# Mutating a minibinder against a PWWP domain-containing protein

The target was a PWWP domain-containing protein from Alteromonadales, or possibly one domain of it.

Target sequence: MAFVLKKENTVWWPVTIKMPTDGGELQDVKCQAKFKILTTDEYEALKKVSDIEFLCAVVVDFGGDIKDEAGLAIPCNEKTKHRLFKSAGYVRLGFVAAYHEAAGGYREKN

Starting binder sequence: MGLGEDFKEAPDSPEARALLEYLAELYRKFRRLLERNGGRLSEQRRSELEWVIERFENAWREILEEARRRRAQ

Computed backbone of the complex, before any changes:
């Protein structure tokens, strides 16, 4: 066995997105994403760019429940990430919130 | 002026109002996390939580300011 000196600093984490619907009601949309947990230096550098670039850097995989308009699972690559995170502000809000929960390990403390 | 305190100038758009509600919810959630876990958080994680809370506040403020601009003629 090759001993892994340390696990990659990544974690699968639930993402809950609150989608505005007709009449202003919020609907929960739940999925999962794999996040790369940044070091201090990486975080400081990326937070200065934009939420879109921050999310593209930290989201390294999508759960199979993240789907396009045709109902097909979206692969996690640079083009699809930019498309997803440009699509709506509430999507970015959900993913930003989930990242910070994951980085602190708050799943059971919510 | 903190997030979650009411303003007299709610936007007319249902979508904008929903976004303000979502931001307020996120703000309250992360403030609570910071308060309940503060003694156990590393300085990095505390700083990150404080920064993301500030981002929610700024986004909320920007939505309200845009609503004010739309009403001004």
């Amino acid at each position: 066995m090759a001993f892994v000196l340390k696990k990659e600093n990544t974690v699968w984490w639930p993402v809950t997105i609150k989608m505005p619907t007709d009449g202003g009601e919020l609907q929960d949309v739940k999925c999962q994403a794999k996040f790369k947990i940044l070091t201090t230096d990486e975080y400081e550098a990326l937070k200065k760019v934009s939420d879109i670039e921050f999310l593209c850097a930290v989201v390294v995989d999508f759960g199979g429940d993240i789907k396009d308009e045709a109902g097909l699972a979206i692969p996690c690559n640079e083009k699809t990430k930019h498309r997803l995170f440009k699509s709506a502000g509430y999507v970015r809000l959900g993913f930003v919130a989930a990242y910070h929960e994951a980085a602190g390990g708050y799943r059971e403390k919510n | 002026m903190g997030l979650g305190e009411d303003f007299k100038e709610a936007p007319d758009s249902p979508e904008a109002r929903a976004l303000l509600e979502y931001l307020a919810e996120l703000y309250r959630k992360f403030r609570r996390l910071l308060e309940r876990n503060g003694g156990r958080l590393s300085e990095q994680r505390r700083s990150e939580l404080e920064w993301v809370i500030e981002r929610f506040e700024n986004a909320w403020r920007e939505i309200l300011e845009e609503a004010r601009r739309r009403r001004a003629q």

Every structure and binding outcome here came from prediction, and none from measurement.

## Mutant 1: p.Ala59Leu

Binder Ala59, on helix 2, had no consistent contact with the target. Carrying p.Ala59Leu, the binder was predicted to bind far worse than the reference (the best design so far, here the starting binder).

Leucine reached target Gly89 and Leu93, but binder Lys29, Phe30 and Leu33 each lost a packing contact. The added bulk probably disturbed how helix 1 sat.

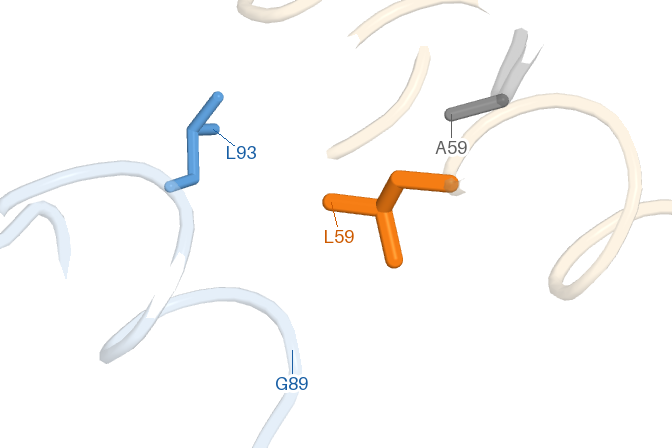
The site of p.Ala59Leu with target Gly89 and Leu93, showing the old side chain in gray, the new one in orange and target residues in blue. The close-ups each come from a single predicted structure, whose polar contacts are dashed; the description keeps to bonds found in a majority of the models.

## Mutant 2: p.Glu48Gln

Binder Glu48, on helix 2, rested against target Tyr43. With p.Glu48Gln, the complex was expected to form about as readily as before, and the reference stayed.

Glutamine kept that contact, which suggested that shape mattered more here than negative charge.

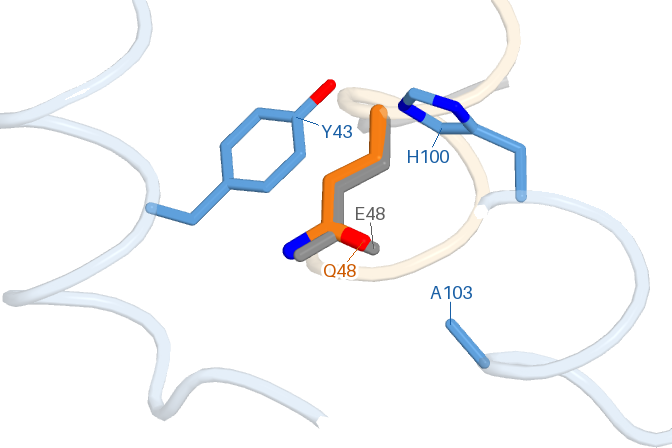
The site of p.Glu48Gln with target Tyr43, His100 and Ala103.

## Mutant 3: p.Leu26Phe

Binder Leu26, on helix 1, only grazed target Leu93 and Ala97. The computed verdict on p.Leu26Phe was reduced binding.

Phenylalanine found no lasting contact, and the binder shifted, taking its Leu23 off target Leu93 and its Phe30 off target Ala97 and His100. The ring was probably too large for the space.

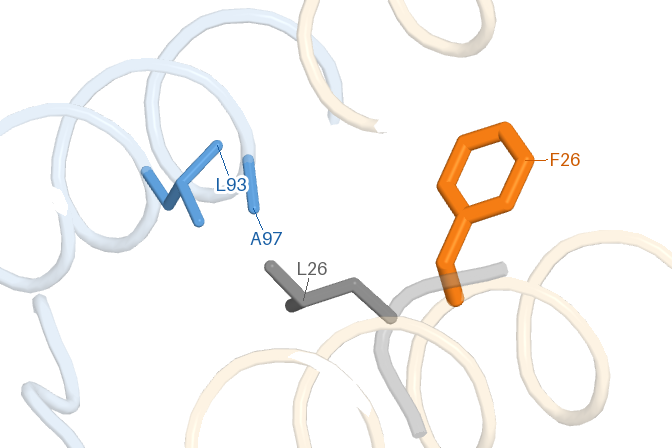
The site of p.Leu26Phe with target Leu93 and Ala97.

## Mutant 4: p.Leu26Glu

The same binder leucine, beside target Leu93 and Ala97, became glutamate. Introduced into the binder, p.Leu26Glu gave a severely compromised predicted affinity.

The carboxylate lay near target Glu101, and binder Tyr22 and Leu23 both left target Leu93. Charge repulsion in a largely nonpolar spot was the likely cost.

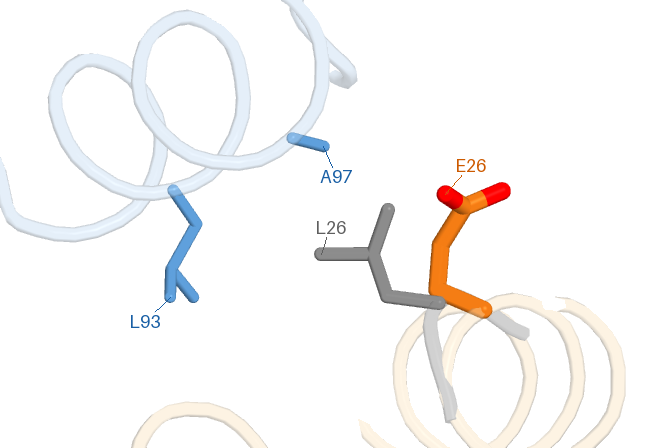
The site of p.Leu26Glu with target Leu93 and Ala97.

## Mutant 5: p.Phe56Ser

Binder Phe56, on helix 2, leaned on target Leu93. Against the target, p.Phe56Ser registered as a large predicted regression from the reference.

The mutant could not be placed reliably on the target. A small polar serine presumably could not replace the ring's hydrophobic packing.

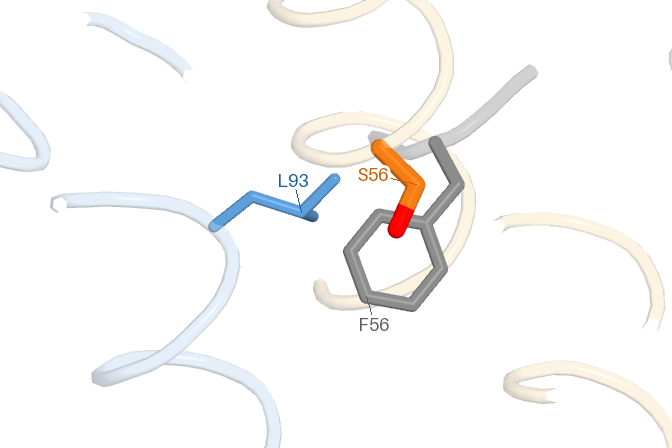
The site of p.Phe56Ser with target Leu93.

## Mutant 6: p.Phe30Gln

Binder Phe30, on helix 1, covered target Ala97, His100 and Glu101. Carrying p.Phe30Gln, the binder was modelled as binding far worse than the reference.

No trustworthy arrangement of the complex emerged. This stretch of target helix seemed to need a broad nonpolar face, which a flexible amide lacks.

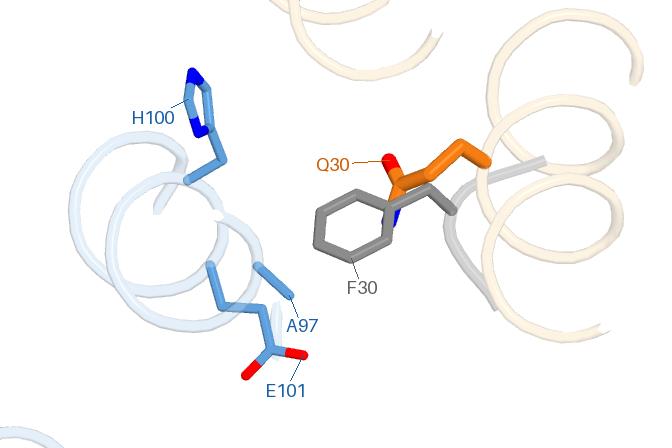
The site of p.Phe30Gln with target Ala97, His100 and Glu101.

## Mutant 7: p.Arg55Gln

Binder Arg55, on helix 2, formed a salt bridge with target Asp51. After p.Arg55Gln, the complex was predicted to form about as readily, and the mutation was not kept.

Glutamine made no regular target contact, while binder Lys29 picked up target Glu108. The bridge apparently added little, as is common when water competes for the charges.

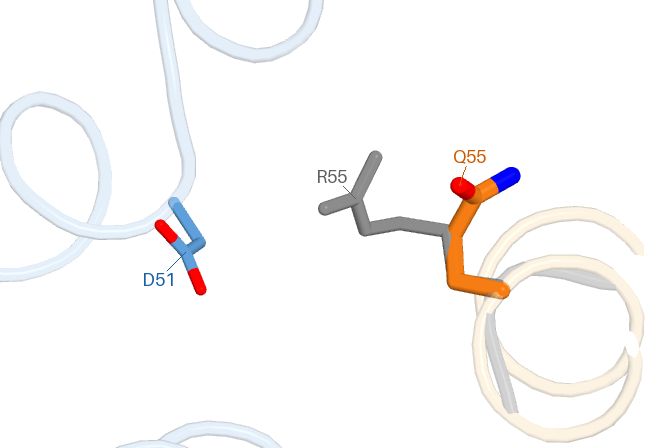
The site of p.Arg55Gln with target Asp51.

## Mutant 8: p.Leu19Glu

Binder Leu19, on helix 1, lay against Pro20 in a target loop. The predicted verdict on p.Leu19Glu was improved binding, and this mutant became the reference.

Glutamate still touched target Pro20. Elsewhere, binder Val52 gained target Val96 and binder Tyr22 lost target Leu93. Glutamate's methylene groups may have preserved the packing while its charge faced water, but the contacts did not clearly explain the gain.

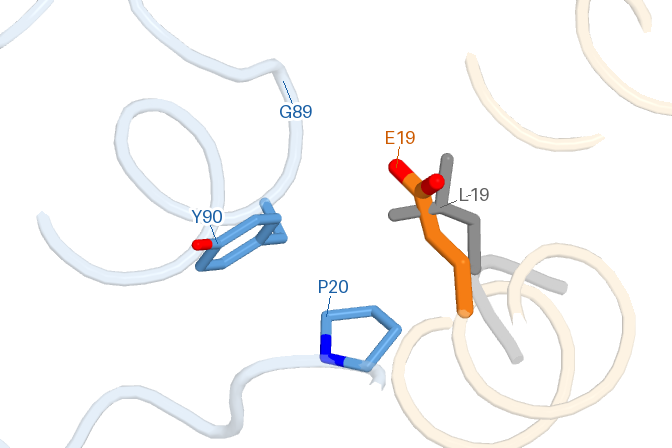
The site of p.Leu19Glu with target Pro20, Gly89 and Tyr90.

## Mutant 9: p.Leu49Phe

Binder Leu49, on helix 2, sat against target Tyr106. Introduced into the new reference, p.Leu49Phe compromised the computed affinity.

The ring met target His100 and Gly104 instead of Tyr106. Hydrophobicity alone seemed insufficient, with leucine's smaller, branched shape the better fit.

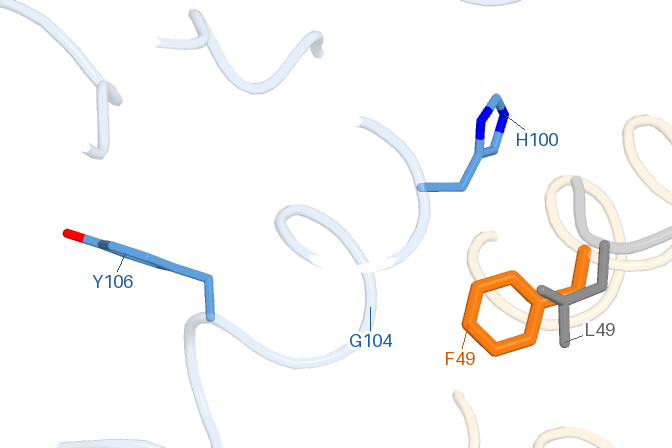
The site of p.Leu49Phe with target His100, Gly104 and Tyr106.

## Mutant 10: p.Phe30Glu

In this reference, binder Phe30 contacted target Ala97 and His100. The prediction for p.Phe30Glu was a steep regression.

As with glutamine, no dependable binding mode was found. Losing the ring was the likely shared cause, and nearby target Glu101 may also have repelled the new charge.

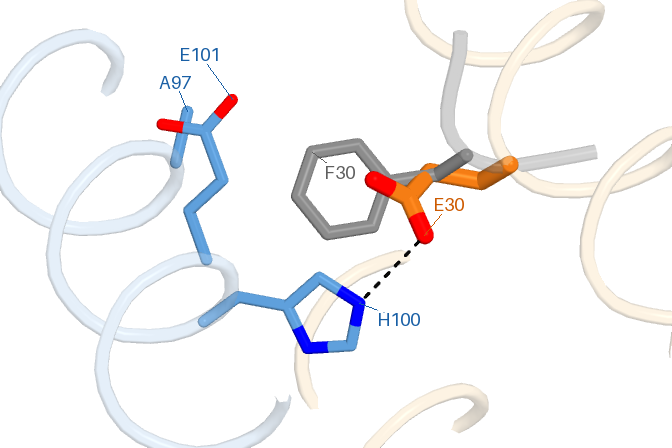
The site of p.Phe30Glu with target Ala97, His100 and Glu101.

## Mutant 11: p.Arg45His

Binder Arg45, on helix 2, touched target Ala103 and hydrogen-bonded to its backbone. Carrying p.Arg45His, the binder was predicted to bind much like the reference, which stayed in place.

Histidine lay against target Gly104 and Arg107, and binder Glu48 formed a salt bridge with that arginine. Binder Leu33 and Leu49 came off target Tyr106, so gains and losses plausibly cancelled.

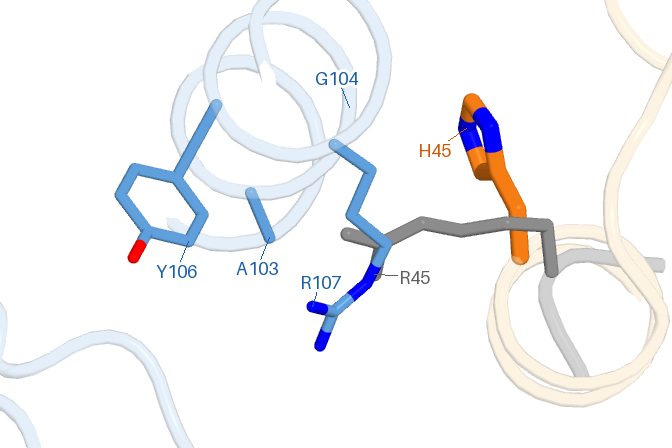
The site of p.Arg45His with target Ala103, Gly104, Tyr106 and Arg107.

## Mutant 12: p.Leu26Ile

Binder Leu26 now rested on target Leu93. With p.Leu26Ile, the complex was expected to form far less readily.

Isoleucine merely brushed target Ala97, and binder Glu25 lost its packing against target Lys18. Since the two side chains are isomers, branching next to the backbone was the probable problem.

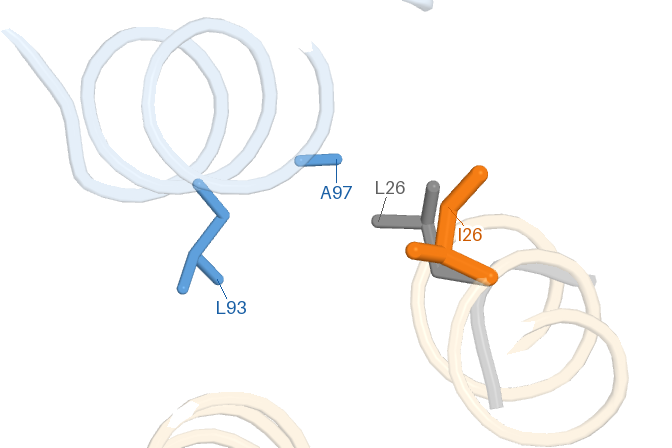
The site of p.Leu26Ile with target Leu93 and Ala97.

## Mutant 13: p.Leu26Phe

Binder Leu26, seated on target Leu93, was changed to phenylalanine, this time alongside binder Glu19. The computed verdict on p.Leu26Phe was sharply reduced binding.

The binder had no convincing placement. The ring had now fared badly in both backgrounds, consistent with a tight space shaped for leucine.

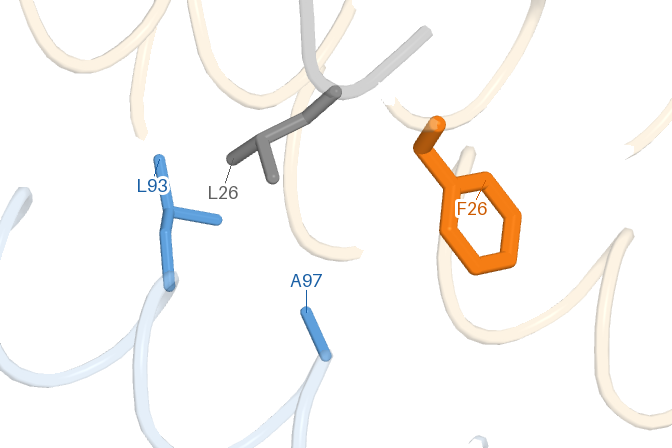
The site of p.Leu26Phe with target Leu93 and Ala97.

## Mutant 14: p.Pro14Arg

Binder Pro14, early in helix 1, skimmed target Thr21 through Gly24. Introducing p.Pro14Arg left the predicted affinity roughly conserved, and the mutation was not carried forward.

Arginine settled against target Gly23 and Gly24 without forming a salt bridge to target Asp22. These peripheral contacts seemed to count for little.

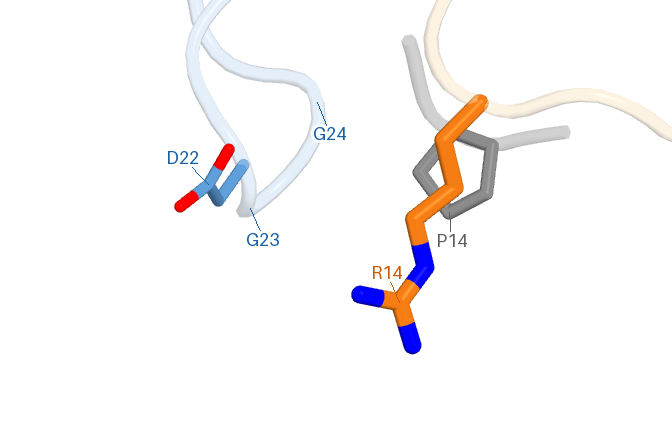
The site of p.Pro14Arg with target Asp22, Gly23 and Gly24.

## Mutant 15: p.Leu49Lys

Lysine replaced binder Leu49, a packing partner of target Tyr106. In the modelling, p.Leu49Lys was a major regression from the reference.

The complex could not be predicted with confidence. Putting a charge into a hydrophobic contact probably carried a heavy cost in shedding water.

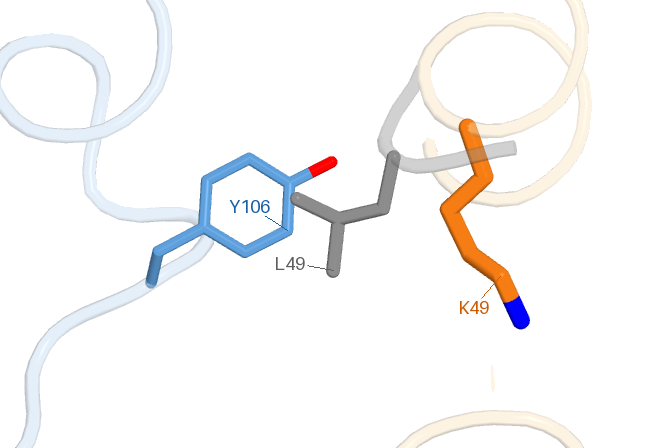
The site of p.Leu49Lys with target Tyr106.

## Mutant 16: p.Val52Ala

Binder Val52, on helix 2, touched target Val96 and His100. Carrying p.Val52Ala, the binder was predicted to bind better than the reference and replaced it, with p.Leu19Glu retained.

Alanine kept only target His100, but its neighbours gained contacts. Binder Trp51 reached target Phe54, binder Phe56 reached target Ala97, and the backbone of binder Glu48 hydrogen-bonded to target Tyr43. A smaller residue that also favors helices may have let helix 2 settle closer.

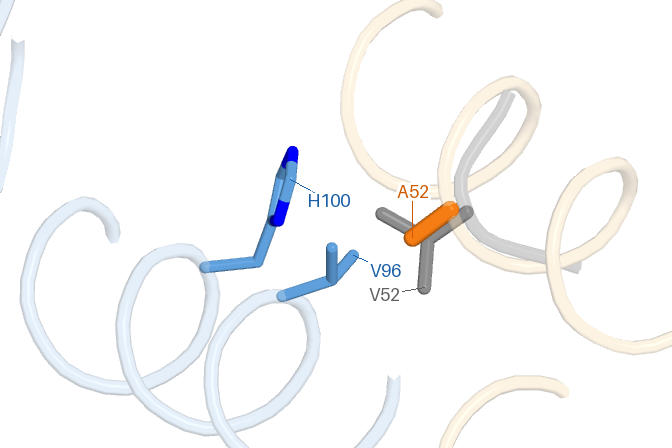
The site of p.Val52Ala with target Val96 and His100.

## Mutant 17: p.Tyr22Glu

Binder Tyr22, on helix 1, nestled among target Ile17, Lys18, Leu26 and Tyr90 and hydrogen-bonded to that lysine's backbone. After p.Tyr22Glu, the complex was predicted to form far less readily.

Glutamate touched target Lys18 and Leu93 without the hydrogen bond, and binder Glu15, Ala18 and Glu19 lost contacts around target Pro20. The tyrosine had probably anchored this end of the helix.

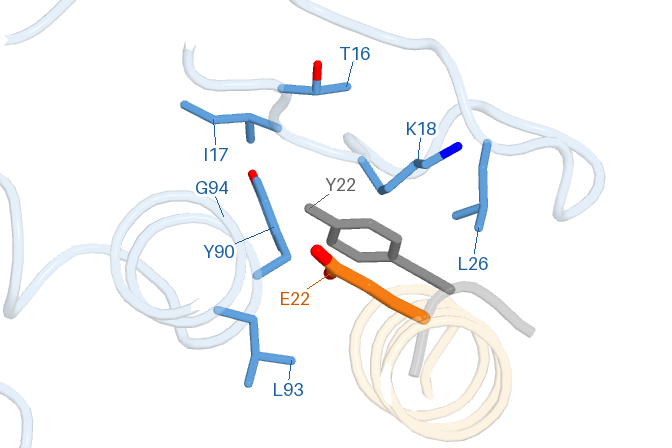
The site of p.Tyr22Glu with target residues including Ile17, Lys18, Leu26, Tyr90 and Leu93.

## Mutant 18: p.Arg32His

Binder Arg32, on helix 1, had no persistent target partner. The computed verdict on p.Arg32His was essentially unchanged binding, so the reference stood.

Histidine found no partner either. Binder Glu48 gained a salt bridge to target Arg107 while binder Leu33 and Leu41 left target Tyr106, among rearrangements that apparently balanced out.

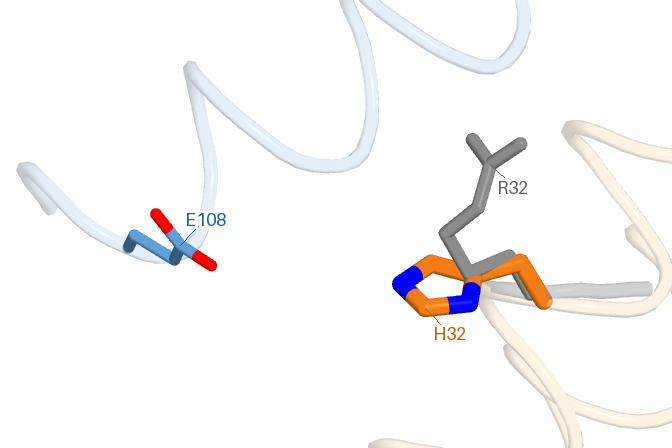
The site of p.Arg32His with target Glu108.

## What this target wanted from a binder

The best design combined p.Leu19Glu and p.Val52Ala. It had a confidently modelled interface and was predicted to bind far better than the starting binder.

Its sequence: MGLGEDFKEAPDSPEARAELEYLAELYRKFRRLLERNGGRLSEQRRSELEWAIERFENAWREILEEARRRRAQ

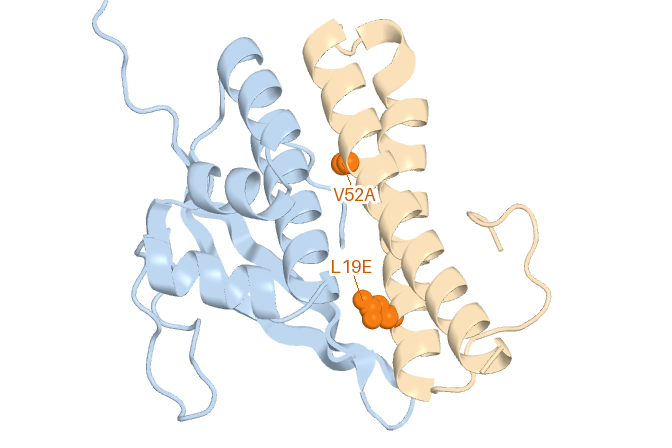
The whole final complex, with the target in pale blue, the binder in pale orange and the side chains changed from the start as orange spheres.

The predictions favored a binder anchored by aromatic residues and leucines. Binder Tyr22 supplied a ring and a hydrogen bond beside target Lys18, binder Phe30 covered target Ala97 and His100, and binder Phe56 covered target Leu93 and Ala97. Leucine outperformed every replacement tried at binder position 26, against target Leu93, and at position 49, against target Tyr106.

They also favored small side chains where helix 2 approached the target, with alanine preferred to valine at binder position 52 and to leucine at 59. Glutamate beat leucine at binder position 19, for less clear reasons. Binder positions 14, 32, 45, 48 and 55 each tolerated the one substitution tried, without clear benefit.

On these predictions, the things to avoid were polar or charged replacements for the anchors, larger or differently branched residues in place of the two leucines, and extra bulk at the two alanines.